Researcher: What is the target, and where does the binder sit on it?

Modeller: It is an amidohydrolase-related domain-containing protein from Halomonadaceae. The site combines helical surfaces with nearby loops, including the N-terminus. Every structure and outcome here is a computed prediction, with no binding measurements behind it.

Researcher: The target sequence is: MSKIVDAHAHVFTHQCQFANNPRHCPSYEAPLTTYLDLLDRWGIAHGVLVQPSFLGTHNDYLMECLRRHPKRLRGVAVLDPRVDDDELDEMETLGIQGSRLNWIGRTVDALQASQWRDLFCRLESRRWHVEIQAEGNTLLSILDLLAQWELDLVIDHFGRPKDNAWRDPVIDRLCEGKESQRYWVKCSAPYRSQGDGLSDVSKRLLESLGPHRLMWGSDWPWTEHEHLYSYEKALHDIGQWIPESELEQVTSETARRFYGFDG

The starting binder is a nanobody, numbered sequentially along its chain: QVQLQESGGGLVQPGGSLRLSCAASGRDFTIAIASWFRQAPGKEREFVAVAIGPGVFAFYADSVQGRFTVSRDDAKNTVYLQMNSLKPEDTAVYYCAIVVPNSRGEFSDYWGQGTQVTVSA

Modelled complex:
Amino acid sequence: MSKIVDAHAHVFTHQCQFANNPRHCPSYEAPLTTYLDLLDRWGIAHGVLVQPSFLGTHNDYLMECLRRHPKRLRGVAVLDPRVDDDELDEMETLGIQGSRLNWIGRTVDALQASQWRDLFCRLESRRWHVEIQAEGNTLLSILDLLAQWELDLVIDHFGRPKDNAWRDPVIDRLCEGKESQRYWVKCSAPYRSQGDGLSDVSKRLLESLGPHRLMWGSDWPWTEHEHLYSYEKALHDIGQWIPESELEQVTSETARRFYGFDG
Amino acid sequence: QVQLQESGGGLVQPGGSLRLSCAASGRDFTIAIASWFRQAPGKEREFVAVAIGPGVFAFYADSVQGRFTVSRDDAKNTVYLQMNSLKPEDTAVYYCAIVVPNSRGEFSDYWGQGTQVTVSA
Repeated sequence: MSKIVDAHAHVFTHQCQFANNPRHCPSYEAPLTTYLDLLDRWGIAHGVLVQPSFLGTHNDYLMECLRRHPKRLRGVAVLDPRVDDDELDEMETLGIQGSRLNWIGRTVDALQASQWRDLFCRLESRRWHVEIQAEGNTLLSILDLLAQWELDLVIDHFGRPKDNAWRDPVIDRLCEGKESQRYWVKCSAPYRSQGDGLSDVSKRLLESLGPHRLMWGSDWPWTEHEHLYSYEKALHDIGQWIPESELEQVTSETARRFYGFDG
Repeated sequence: QVQLQESGGGLVQPGGSLRLSCAASGRDFTIAIASWFRQAPGKEREFVAVAIGPGVFAFYADSVQGRFTVSRDDAKNTVYLQMNSLKPEDTAVYYCAIVVPNSRGEFSDYWGQGTQVTVSA
């Protein structure tokens, strides 16, 4: 296997406990064994499993996957803000050191509640990162809120820009904000934003944040977009967005360092 | 529509070299991804190398890193695997695979028939 890391993928089965009232529930399974076969097919050494939104805070399958492959996989959970420290300790032992906020179409006001602020303090103390799926003004507001803590912040899917690289307020904030040294960006999932123009977004991010703050992810299995994407397309796209001289850093070393993979 | 033919396999002594060729034929296509896989007797097919785009971004299985080099000649629609410092554990059938985009951005996989490489101790 190579040194490549897929920094963003999802796994689930029909046996998983699903969130109450998910907006989307896939009709198919994406089990760990299928994902590992994809990694093996392309010689990819490591994967980072991110809890899918439709499984909510039921991280049981994610944790089981990490328990079975502790050297190959790392994880990002979705947390209830009242999660106890014993559960966080167990997650950390399994290779989870981050929590994802799924804030598409939601207001930031919910994150102002005392239990969320307490969670952010606990994540800060543990040196866990926060991964953010949000866009537009919501993403900007979350970045403003999280500036109160010393947290590493992972921005999903280029920050889901809605405008070109030179006019998008999110890209401006990531590149020119006073907290920009705390940002990592996942170069992934072009179908979740304005896909044509991501080469310019990538160029701008490389110039301001540097390749050591960018990491590649497949976003497998491309929920709601399975007919538009493939693992092959994900591999091709990172080569289109990132210059050859930077590709080893973005496809391997950034994520290896960030998620603590050996070798 | 696109057909692949591997060649260049054969019998070689440990420490020797071989160059595999994968000639692609067909009408009006471009190679987006070129890759090599291998399958030893009684084992599953495994990844060897991949080259992405015309810019020669390539990565390799750890077992062949530093010994094998993938390359391509777009004028001839041919993909190569230069294999140096061959070891008995490199004995396998080697398969070329290419990924070709269509005008709608959809990617199609094409696989060759394989060529035997034997490294005798």

Does the F59D mutant lose affinity?

Modeller: Yes, the predicted loss is large. Binder Phe59, in CDR2, rests against target Ile4, and with aspartate no reliable binding arrangement emerges. A charge probably suits this hydrophobic spot poorly. Phe59 stays.

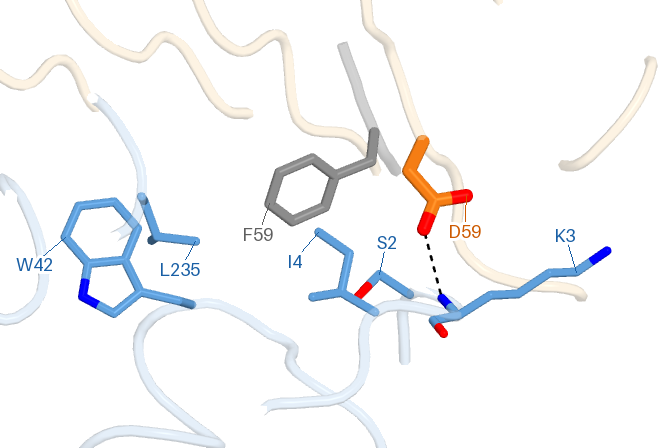
F59D near target Ser2, Lys3, Ile4, Trp42 and Leu235, with the old side chain gray, the new one orange and target residues blue. In every panel, a dashed line is a polar contact in that particular model; the text counts only contacts that most of the models share.

Researcher: Choose one label for P54S: beneficial, detrimental or neutral.

Modeller: Beneficial, by prediction. Neither residue at this CDR2 position touches the target consistently, and binder Ala32 loses contact with target His236, so the contacts don't explain the gain. P54S enters the parent sequence.

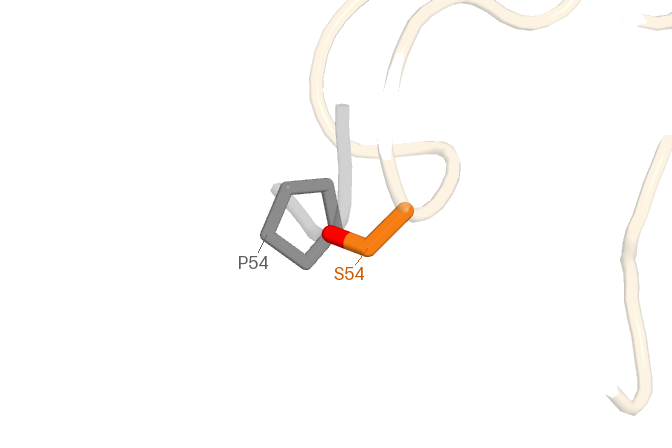
P54S, with no target residue close enough to draw.

Researcher: Does F57E improve binding?

Modeller: Yes, it is expected to. In CDR2, Phe57 lies against target Ile238 and Leu247. Glu57 instead contacts target Glu244 and forms a backbone hydrogen bond to it, as does binder Val56, while binder Ala32 regains target His236. The backbone bonds may matter more than the new charge. F57E is kept.

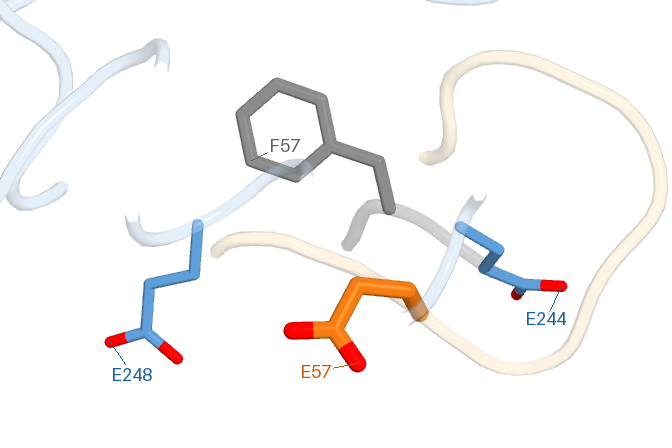
F57E near target Glu244 and Glu248, with the old binder overlaid on the new pose.

Researcher: Does F59R weaken or strengthen the grip?

Modeller: It greatly weakens the modelled grip. Binder Phe59 now touches target Ile4, Leu247 and Glu248, whereas the arginine mutant cannot be placed reliably. Both charges fare badly here, suggesting a need for a hydrophobic side chain. The parent sequence stands.

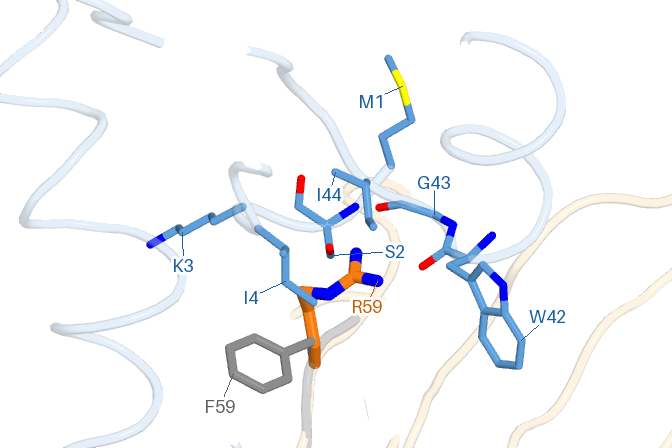
F59R overlaid on the earlier pose, near target Met1, Ser2, Lys3, Ile4, Trp42, Gly43 and Ile44.

Researcher: Classify V50F as affinity-enhancing, affinity-reducing or neutral.

Modeller: Affinity-reducing, as computed. Val50, in CDR2, only grazes target Ile4 and Trp42, and phenylalanine presses against both. Other contacts form too, but binder Phe47, Phe59 and Trp111 lose target Ser2, Glu248 and Arg41, respectively. The bulk may displace its neighbours, and the mutation is dropped.

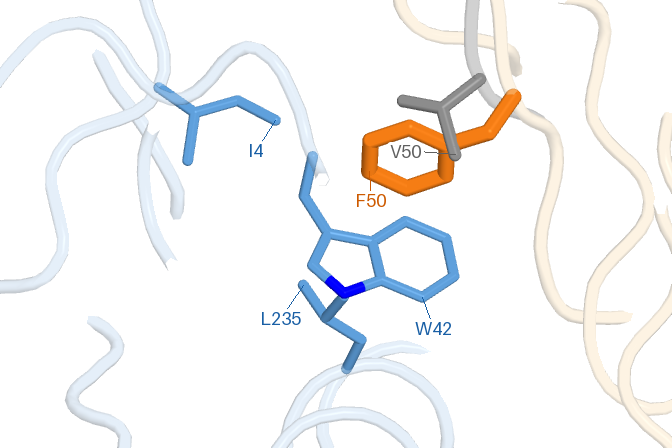
V50F beside target Ile4, Trp42 and Leu235.

Researcher: Does the E57L+G105R+D109N mutant lose affinity?

Modeller: Yes, predicted affinity falls sharply, with no dependable pose. In the parent sequence, Glu57 bonds to target Glu244. In CDR3, Gly105 brushes target Lys233, and binder Asp109 forms a salt bridge with target Arg41 despite lying near the target's like-charged Glu232. Losing that bridge or putting arginine beside lysine could hurt, but no mutation is isolated. None is kept.

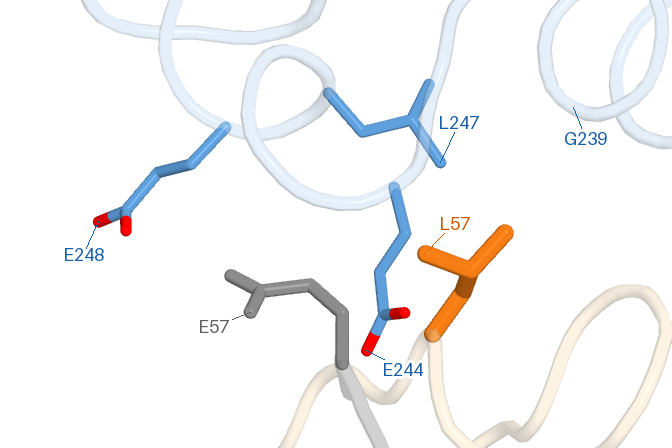
E57L near target Gly239, Glu244, Leu247 and Glu248.

Researcher: Is G53V beneficial, detrimental or neutral?

Modeller: Beneficial in the model. Gly53, in CDR2, has no lasting contact, while valine reaches target Gly239, Glu244 and Leu247. It plausibly fills space beside the target's glycine, outweighing a closer approach of binder Glu57 to the target's like-charged Glu244. G53V joins the parent sequence.

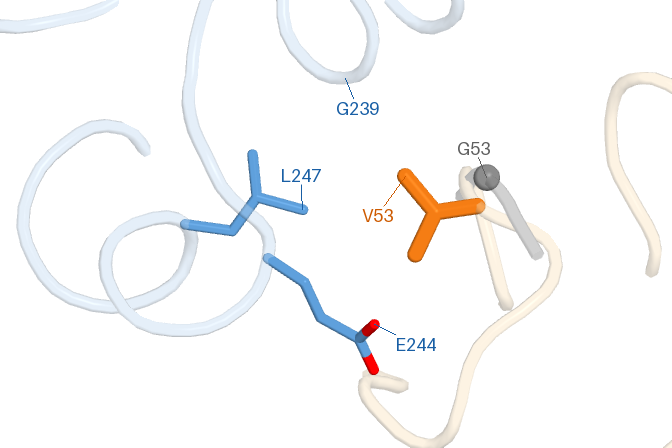
G53V beside target Gly239, Glu244 and Leu247.

Researcher: Does I33L+V56S+E57F improve binding?

Modeller: Yes, predicted binding improves. In CDR1, Ile33 touches target Trp42 and Glu232, and leucine trades the tryptophan for target Leu235 and His236. Binder Ala32 gains a backbone hydrogen bond to that histidine. Binder Ser56 and Phe57 preserve the backbone bonds to target Glu244, and the ring also lies against target Leu247 and Glu248. Removing a negative charge near two glutamates may help, but credit cannot be divided, especially as the reverse mutation helps in an earlier background. All three are kept.

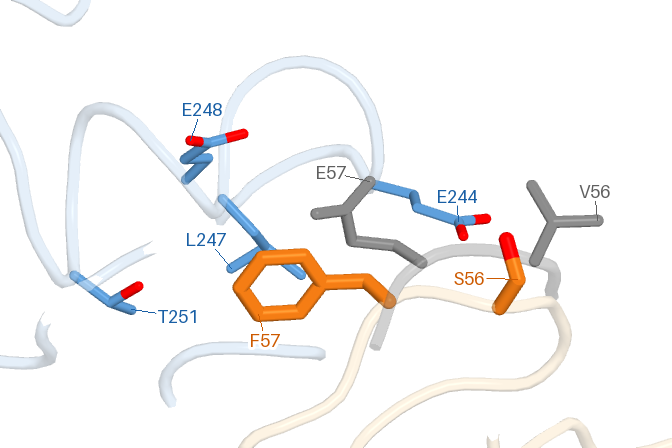
V56S+E57F near target Glu244, Leu247, Glu248 and Thr251.

Researcher: Does L33M+F57I+F107I weaken or strengthen the grip?

Modeller: It is predicted to weaken it severely, leaving no trustworthy pose. Binder Leu33 and CDR3's Phe107 both cover target Glu232 and His236 in the parent sequence, while binder Phe57 covers target Glu244, Leu247 and Glu248. Losing two broad rings may undermine that packing, though methionine could also be responsible. The mutant is set aside.

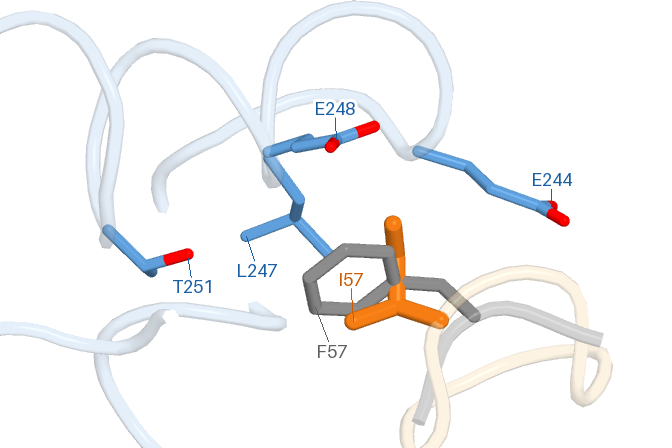
F57I near target Glu244, Leu247, Glu248 and Thr251.

Researcher: Classify S35F+V50F+V53T: affinity-enhancing, affinity-reducing or neutral.

Modeller: Affinity-reducing, by prediction. In CDR1, Phe35 leans on target Trp42, which serine only skims. Binder residue 50 shifts from that tryptophan to target Ile4 and Leu235, and binder Phe47 loses target Arg41 and Trp42. Binder Thr53 hydrogen-bonds to target Glu244 but gives up valine's contact with target Leu247. Crowding is one possible cause. The parent sequence is unchanged.

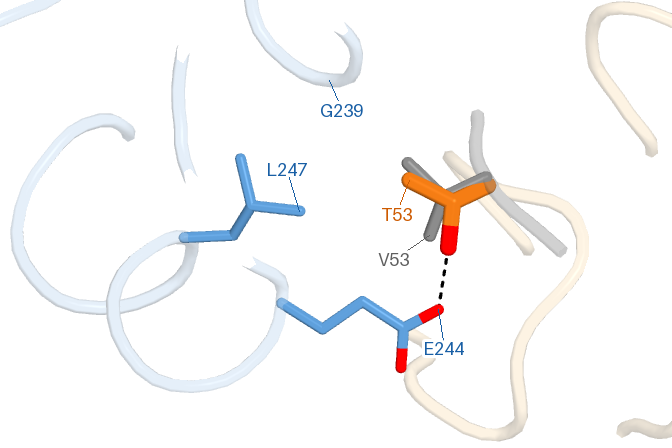
V53T beside target Gly239, Glu244 and Leu247.

Researcher: Does the mutant with L33M alone lose affinity?

Modeller: Yes, computed affinity drops steeply. Binder Met33 retains leucine's contacts with target Glu232, Leu235 and His236 and adds target Trp42, so local contacts don't explain it. Farther away, binder Ile52 and Phe59 lose target Leu247 and Ile44, respectively, perhaps reflecting a shifted fit. Leu33 stays.

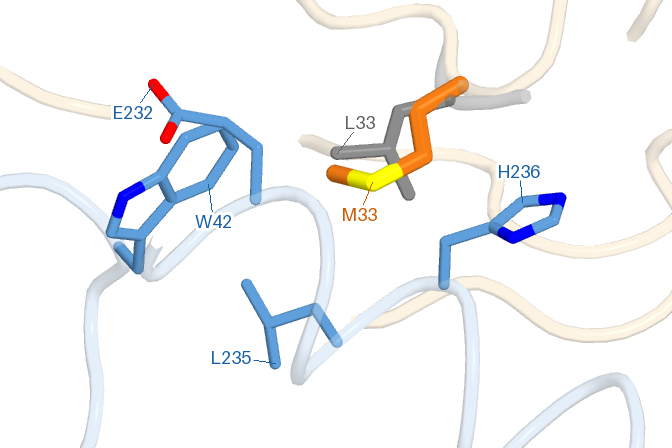
L33M among target Trp42, Glu232, Leu235 and His236.

Researcher: Which label fits P101E: beneficial, detrimental or neutral?

Modeller: About neutral in the predictions. Pro101, in CDR3, makes no consistent contact, and glutamate just brushes target His236, suggesting a peripheral position. The parent sequence keeps proline.

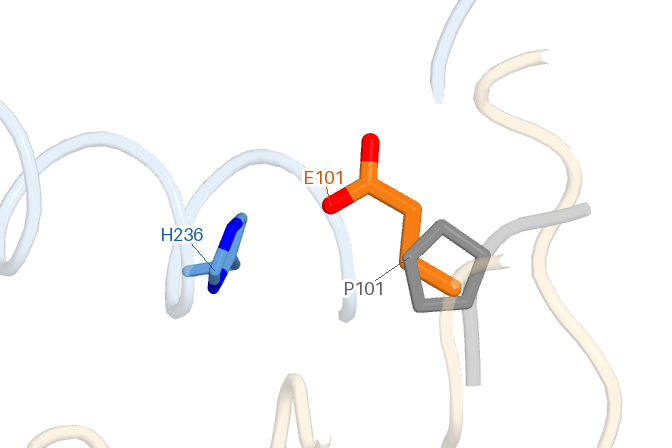
P101E near target His236.

Researcher: Does V53M improve binding?

Modeller: No, modelled binding is much worse. Binder Val53 nestles against target Gly239, Glu244 and Leu247, but methionine holds no steady contact, and binder Ala32 loses its hydrogen bond to target His236. The longer chain probably doesn't fit, and valine remains.

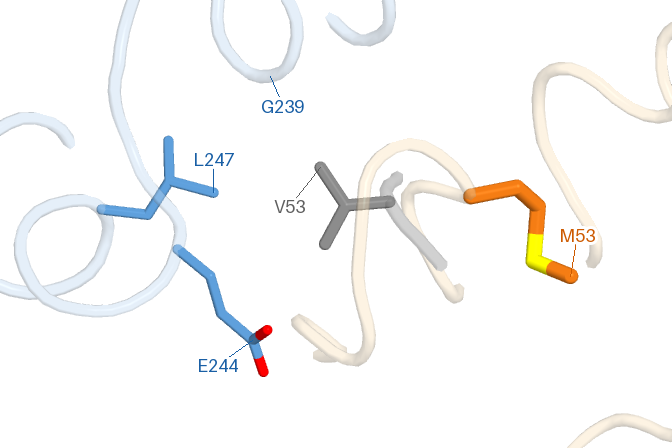
V53M near target Gly239, Glu244 and Leu247.

Researcher: Does I52F weaken or strengthen the grip?

Modeller: It weakens the predicted grip a great deal. Ile52, in CDR2, touches target Leu247, whereas phenylalanine meets target Ile4, Leu235 and Ile238. Meanwhile, binder Leu33, Phe47 and Val53 lose target His236, Arg41 and Leu247, respectively. The ring may wedge in at their expense. It is not kept.

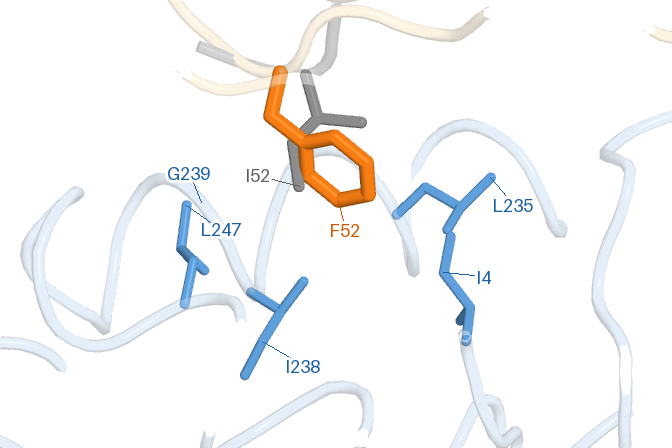
I52F among target Ile4, Leu235, Ile238, Gly239 and Leu247.

Researcher: Which design is best overall?

Modeller: The one carrying I33L+G53V+P54S+V56S, with binder position 57 back at phenylalanine. It is predicted to bind far better than the start, with a confidently modelled interface. Its sequence is: QVQLQESGGGLVQPGGSLRLSCAASGRDFTIALASWFRQAPGKEREFVAVAIVSGSFAFYADSVQGRFTVSRDDAKNTVYLQMNSLKPEDTAVYYCAIVVPNSRGEFSDYWGQGTQVTVSA

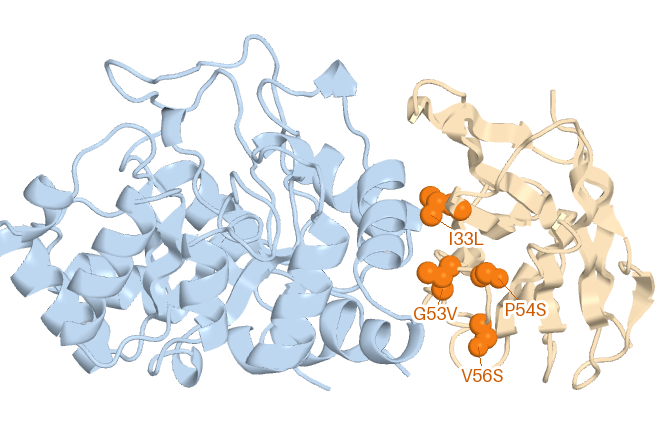
The final complex, with the target pale blue, the binder pale orange and side chains that differ from the start as orange spheres.

Researcher: What does this target want from a binder?

Modeller: The predictions favor closely fitted hydrophobic packing, supported by backbone hydrogen bonds to target Lys233, His236 and Glu244. Binder Phe59 covers target Ile4, Ile44 and Leu235, while binder Phe37, Phe47 and Val50 gather around target Arg41 and Trp42. Binder Leu33 and Phe107 lie along the target helix bearing Glu232 and His236, and binder Ile52, Val53 and Phe57 meet target Leu247.

On the binder, they favor compact, branched side chains at 33, 50, 52 and 53, and phenylalanine at 59. Support for the rings at 57 and 107 comes only from combined mutations, and serine is preferred to proline at 54 without any steady contact. They argue against charge at 59, methionine at 33 or 53, and phenylalanine at 50 or 52, even where the new side chain touches more of the target.